# Design review: a nanobody against Spiroplasma holo-ACP synthase

The target is holo-[acyl-carrier-protein] synthase from an unclassified Spiroplasma.

Target sequence, possibly a single domain: MIKSGIDIIQVNRVSLEDSFVRKVLHEEEINMLNLKISVDEKKQFLAGRWAAKEAIFKAQNHTIGYNKFNIKLIDGQLKVESELKVNISLSISHEKEYAVALALVE

Starting nanobody: DVQLVESGGGLVQPGGSLRLSCAASGRTSSIYNMGWFRQAPGKEREFIGAIVVSNGRTYYALSEKGRFTISRDNSKNTLYLQMNSLRPEDTAVYYCAAVEEDSSSDGDSEMYWGQGTLVTVSS

Structure prediction before any mutation:
Amino acid sequence: MIKSGIDIIQVNRVSLEDSFVRKVLHEEEINMLNLKISVDEKKQFLAGRWAAKEAIFKAQNHTIGYNKFNIKLIDGQLKVESELKVNISLSISHEKEYAVALALVE
Amino acid sequence: DVQLVESGGGLVQPGGSLRLSCAASGRTSSIYNMGWFRQAPGKEREFIGAIVVSNGRTYYALSEKGRFTISRDNSKNTLYLQMNSLRPEDTAVYYCAAVEEDSSSDGDSEMYWGQGTLVTVSS
Repeated sequence: MIKSGIDIIQVNRVSLEDSFVRKVLHEEEINMLNLKISVDEKKQFLAGRWAAKEAIFKAQNHTIGYNKFNIKLIDGQLKVESELKVNISLSISHEKEYAVALALVE
Repeated sequence: DVQLVESGGGLVQPGGSLRLSCAASGRTSSIYNMGWFRQAPGKEREFIGAIVVSNGRTYYALSEKGRFTISRDNSKNTLYLQMNSLRPEDTAVYYCAAVEEDSSSDGDSEMYWGQGTLVTVSS
């Protein structure tokens, strides 16, 4: 049975304060965030990752901290590394004001 | 793929200077941004600073306080880190990193790492 979750995050709503970033992002994702150049790019990236982790939570109702999920782009496809023993297919989409994520879990 | 190779690490006395190099090769035309990180024993990898490939703009972590300078030689695809006034707490493995321009509809980028070069600051 495939379970799904979807979430939308307003880009300007996210905080770039270290405490919030460390709560949402894995260390490898923080390294990527640091290589985004503008505040707008950083917020867009963080909003996308937050939406993705909310979508995964909605699909699985897990108790794992968001910063324990490492989302990476490999060969043009998003991959999710985590402690969950499930297959997660993830899509993130951005536009100027919002980030949207869809998670499918089997 | 993109390959990154750091060099220039070594042993240096406190107060000394060292310049690290990072040569990029492979499919480098899509590289958007390059940067330097370091990792001291038992600590998380720490961001130092980065440079925008297209226009040469740099930015640094606040903790560096002007001791480190990032530059890039466009003709050689080589990133540099000039480190001055070195202190024992600067002892770490220094890593070069690069990200590609976003080329997919999902708005994400692929990140590449070098193998690292060890800098030891000790008397």

Every structure and binding effect described here is computed, not measured.

## CDR1 and CDR3 at the target's helices and loops

Round 1 tries G35Y+D106S+D108F (numbered sequentially along the chain). Binder Gly35 grazes target Leu35, Asp106 makes a backbone hydrogen bond to target His94, and Asp108 forms a salt bridge with target Arg49 while resting against Leu73. The variant ranks far worse. It has no reliable pose, and the loss cannot be assigned to any one mutation.

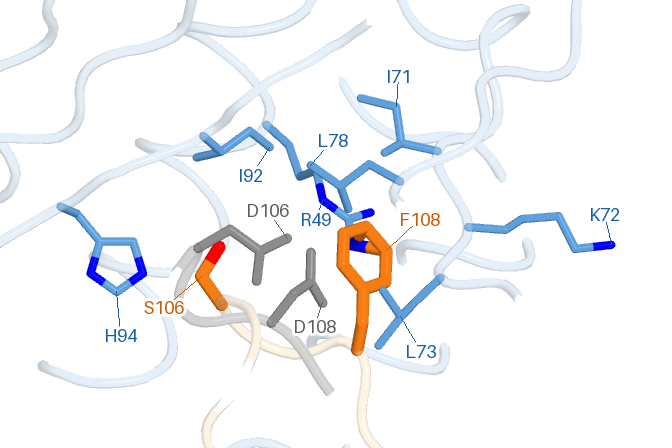
D108F and D106S near target Arg49, Leu73 and His94, with old side chains gray, new ones orange and target residues blue. Each close-up shows one of several predicted models, with close polar atoms joined by dashes; the discussion ignores those that don't recur across predictions.

Round 2 makes M111W, replacing a CDR3 methionine that lies against target Asn31, Met32 and Leu35. This is predicted to weaken binding greatly. No dependable complex emerges, perhaps because a rigid indole cannot follow the helix surface as flexible methionine does.

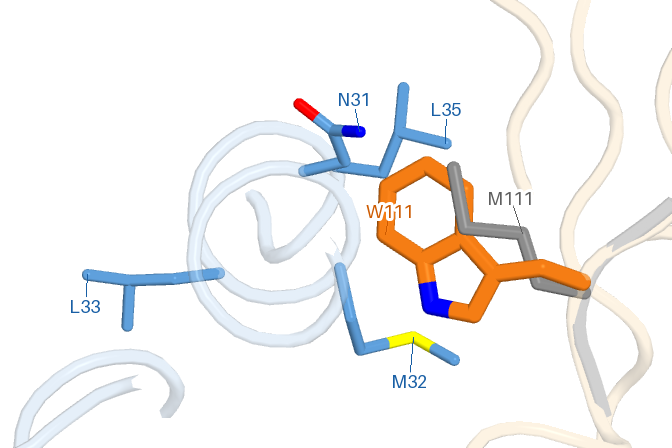
M111W laid onto the earlier pose, beside target Asn31, Met32 and Leu35.

Round 3 tests G35M alone, at the CDR1 glycine that brushes target Leu35. It ranks far worse, and its placement is uncertain. A long side chain probably takes up room that the target helix or the neighboring binder residues need.

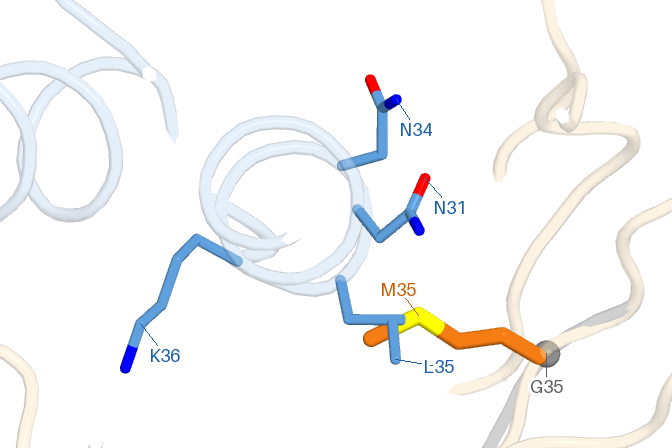
G35M overlaid on the earlier pose, with target Asn34, Leu35 and Lys36.

Round 4 introduces Y32R where the CDR1 tyrosine leans on target Ile37 and hydrogen-bonds to Glu41. The mutation is predicted to strengthen binding, and this variant becomes the working design. The arginine forms a salt bridge with target Glu41, which plausibly outweighs the lost packing and the nearby positive charge of target Lys36. Elsewhere, binder Glu110 gains a hydrogen bond to the backbone of target Asp75, while binder Ser109 loosens against target Met32.

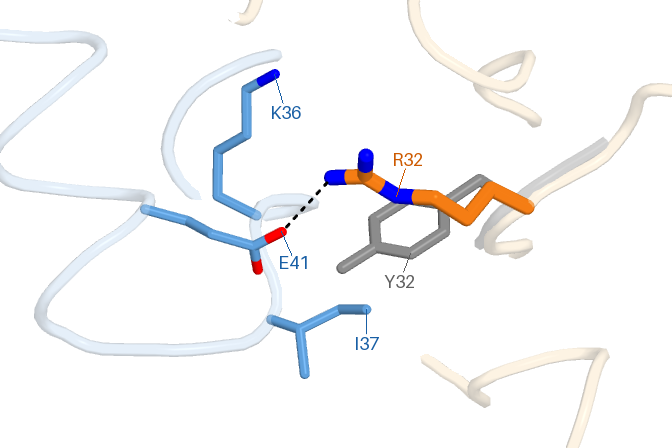
Y32R with target Lys36, Ile37 and Glu41.

In round 5, D108H replaces the aspartate paired with target Arg49. It ranks worse than the working design. In a different pose, the histidine contacts target Phe45, Gly48, Ile92 and His94 and hydrogen-bonds to Arg49 and His94. These additions apparently do not repay the loss of a negative charge opposite the arginine.

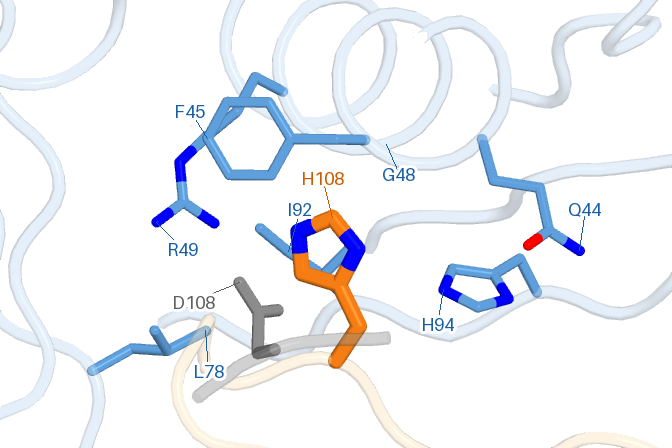
D108H among target Phe45, Arg49, Ile92 and His94.

Round 6 makes S109T at a CDR3 serine in light contact with target Met32, Lys36 and Leu73. The added methyl group is predicted to diminish binding sharply. No trustworthy pose remains to explain this, though the loop may be unable to accommodate a branch so near its backbone.

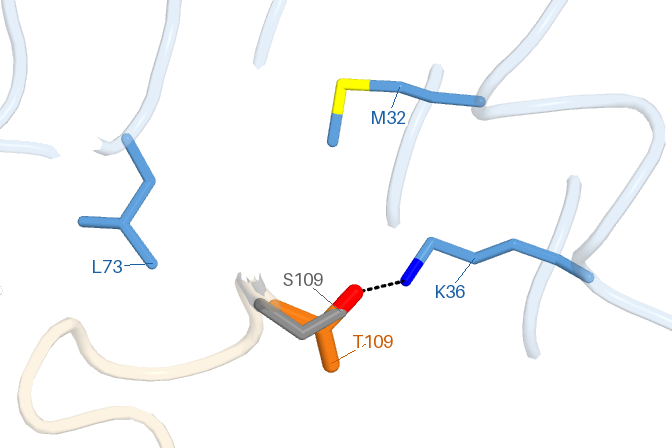
S109T near target Met32, Lys36 and Leu73.

Round 7 tries N33Y. This CDR1 asparagine hydrogen-bonds to the backbone of target Leu35 and sits against Ile37. The variant ranks far worse. The nanobody docks differently, with the tyrosine only skimming target Ser91, Ser93 and Leu102, which suggests that the original site needs a compact polar group.

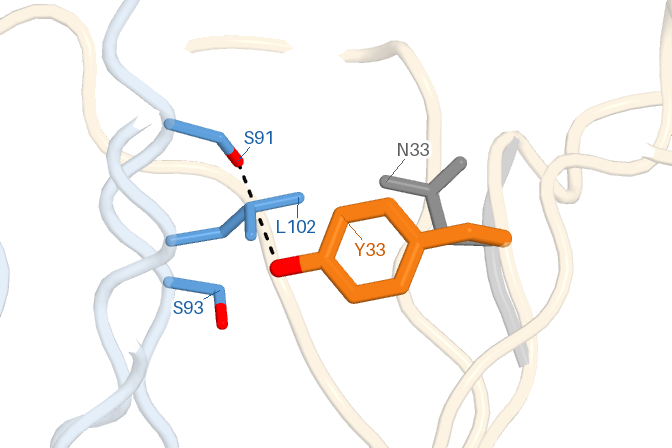
N33Y near target Ser91, Ser93 and Leu102, with the old binder laid onto the new pose.

Round 8 combines G35I+V52I+D106N. The original residues respectively graze target Leu35, press against Ile37 and make a backbone hydrogen bond to His94. Together the mutations are predicted to weaken binding severely, leaving no credible pose. Filling the space at binder position 35 is a suspect, given round 3, but the other two mutations may contribute.

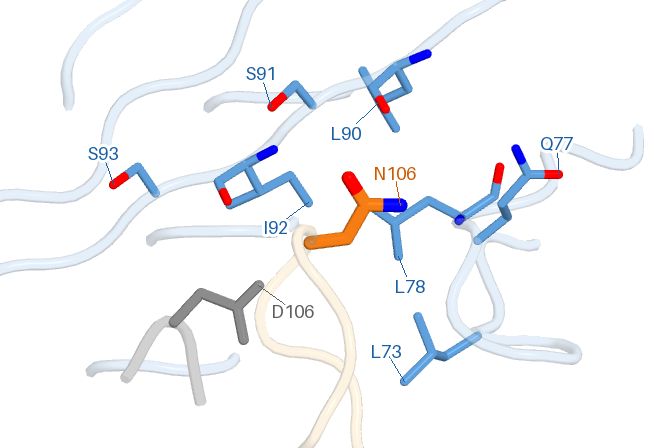
D106N superimposed on the earlier pose, near target Leu78, Ile92 and Ser93.

Round 9 returns to the binder's salt bridge with target Arg49 through D108W. The result ranks far worse and cannot be placed reliably. Like histidine, tryptophan gives up the negative charge, and its greater bulk may add to the cost.

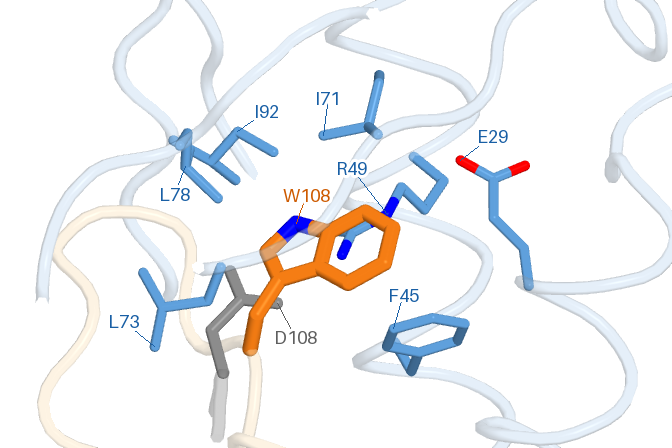
D108W laid onto the earlier pose, with target Phe45, Arg49 and Leu73.

## The CDR2 edge

Round 10 makes R57Y at a binder arginine with no consistent target contact. It ranks better, so R57Y joins Y32R in the working design. The tyrosine has no stable contact here either, but binder Tyr59 gains hydrogen bonds to the backbone of target Asn34, Leu35 and Lys36. The benefit may come indirectly from how CDR2 settles, although the contacts do not establish a cause.

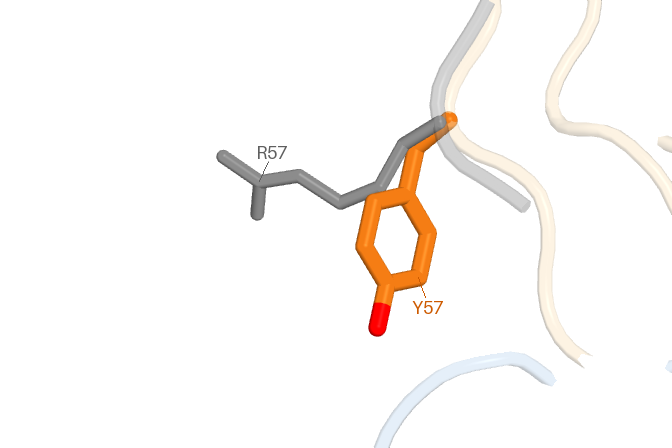
R57Y, with no target residue close enough to draw.

## CDR3 and the surrounding rim

Round 11 tests S109G, at a serine that now hydrogen-bonds to target Lys36. It ranks about the same and is not kept. The glycine lightly touches target Met32 and Leu73, and binder Glu110 loses its hydrogen bond to the backbone of target Gly76. Read alongside S109T, this suggests that small size matters more here than the hydroxyl.

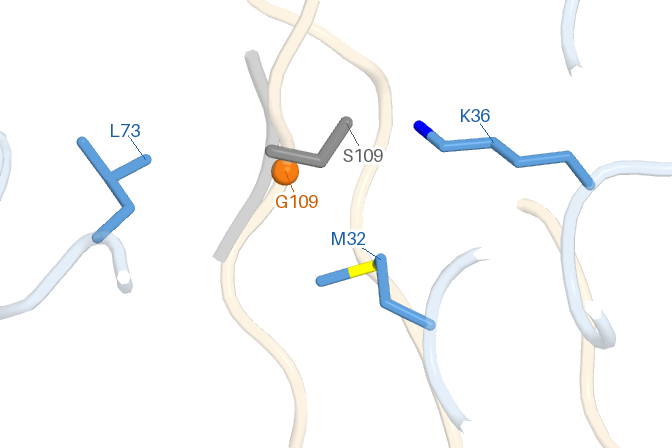
S109G beside target Met32, Lys36 and Leu73.

Round 12 tries D102E+D106S+S109G. Binder Asp102 and Ser109 engage target Lys36 through a salt bridge and a hydrogen bond, while binder Asp106 has its backbone bond to target His94. Predicted binding is essentially unchanged, and the working design stays. Glu102 preserves the salt bridge, Ser106 rests on target Leu78, and Gly109 skims target Met32 and Leu73. Binder Asn33 loses its packing against target Ile37, and binder Tyr59 its bonds to target Asn34 and Lys36. These shifts may be minor or may cancel out.

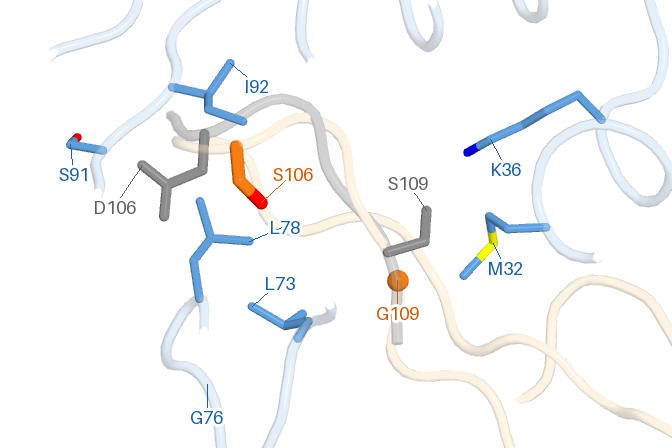
D106S and S109G with target Met32, Lys36, Leu73 and Leu78.

In round 13, I31L changes a CDR1 residue with no lasting target contact. The variant ranks about level and is set aside. Leucine likewise finds no steady partner. Binder Asn33 and Tyr59 lose the same contacts as in round 12, hinting that those particular contacts contribute little.

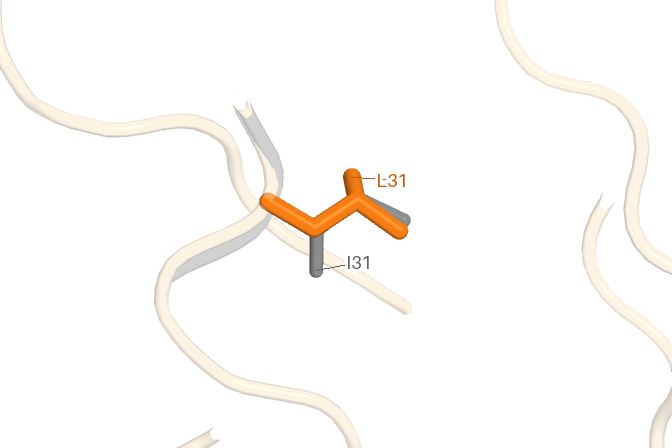
I31L, with no target residue within drawing range.

Round 14 makes D106L, at the aspartate with a backbone hydrogen bond to target His94. Predicted binding holds about steady, and the mutation is not carried forward. The leucine trades that bond for contact with target Leu73, so an acid seems unnecessary at this position.

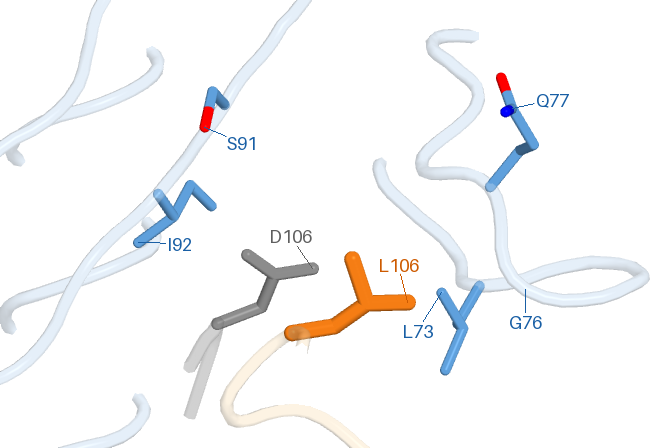
D106L near target Leu73, Gly76 and Ile92.

Round 15 combines Y59S+D102E+D106S. Binder Tyr59 lies against target Ile37 and bonds to the backbone of Asn34, Leu35 and Lys36, while the two aspartates engage target Lys36 and His94 as before. The combination is predicted to boost binding, and all three mutations enter the working design.

Binder Ser59 only grazes target Ile37, but binder Ala50 now settles against it. Glu102 keeps the salt bridge to target Lys36 despite approaching the like charge of Glu41, and Ser106 brushes target Ile92 and His94. Both CDR3 mutations appeared in round 12 without a net gain, so Y59S may help by letting CDR2 sit closer, though it is never tested alone.

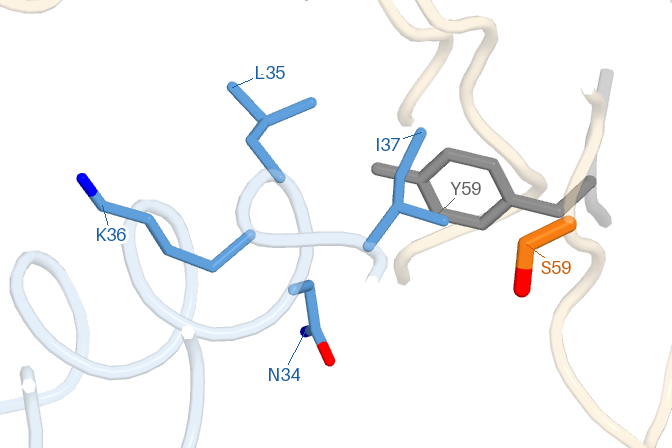
Y59S beside target Asn34, Leu35, Lys36 and Ile37.

Round 16 reverses a charge with E110K. The binder glutamate lies along target Leu73 and Ile74 and hydrogen-bonds to the backbone of Asp75 and Gly76, close to Asp75's negative side chain. The variant ranks worse and is dropped. Lysine retains only faint contact with target Met32 and Leu73, suggesting that the backbone bonds and packing are worth more than relief from charge repulsion.

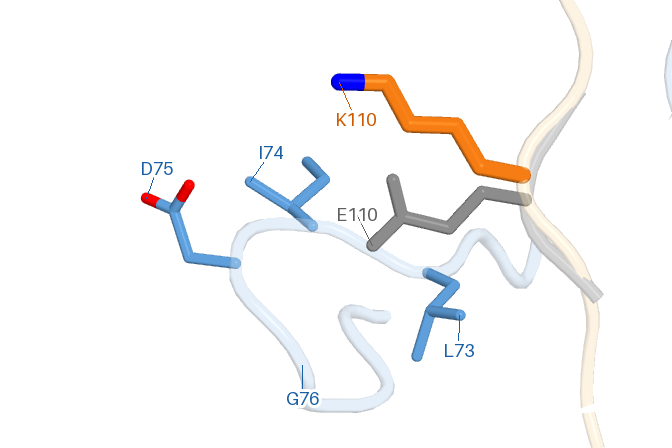
E110K with target Leu73, Ile74, Asp75 and Gly76.

## The interface as a whole

The best design comes from round 15 and carries Y32R+R57Y+Y59S+D102E+D106S. It ranks far better than the start, and its interface is predicted with confidence.

Final sequence: DVQLVESGGGLVQPGGSLRLSCAASGRTSSIRNMGWFRQAPGKEREFIGAIVVSNGYTSYALSEKGRFTISRDNSKNTLYLQMNSLRPEDTAVYYCAAVEEESSSSGDSEMYWGQGTLVTVSS

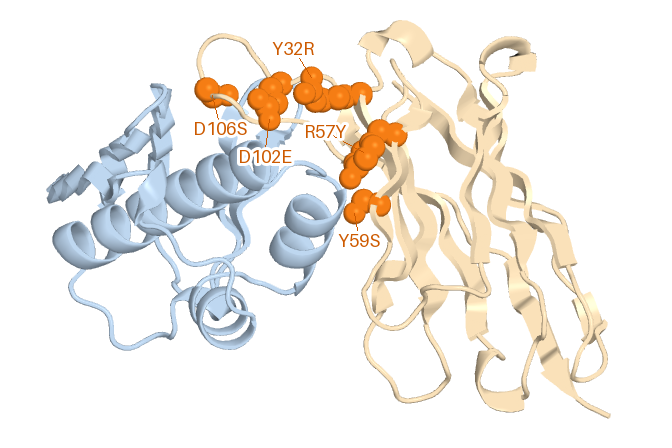
The final complex, with the target pale blue, the binder pale orange and side chains that differ from the start as orange spheres.

The predictions favor a largely hydrophobic face against the target helix bearing Asn31, Met32, Asn34 and Leu35, supplied by binder Phe37, Phe47, Val99, Met111 and Trp113. Of these, only Met111 is probed by mutation. Target Ile37 is covered by binder Asn33, Ala50, Val52 and, in the final model, Tyr57.

Around that face, they favor matched charges: binder Arg32 opposite target Glu41, binder Asp108 opposite target Arg49, and either acid at binder position 102 opposite target Lys36. Binder Asn33 and Glu110 appear worth keeping for their hydrogen bonds to the target backbone. Binder positions 31 and 106 allow some variation, and position 59 need not be aromatic.

The main thing to avoid in these predictions is added bulk at close quarters. They favor glycine at binder position 35 and serine or glycine at 109, and they disfavor large aromatics at 33, 108 and 111. They also disfavor lysine at 110, even with an acidic target residue nearby.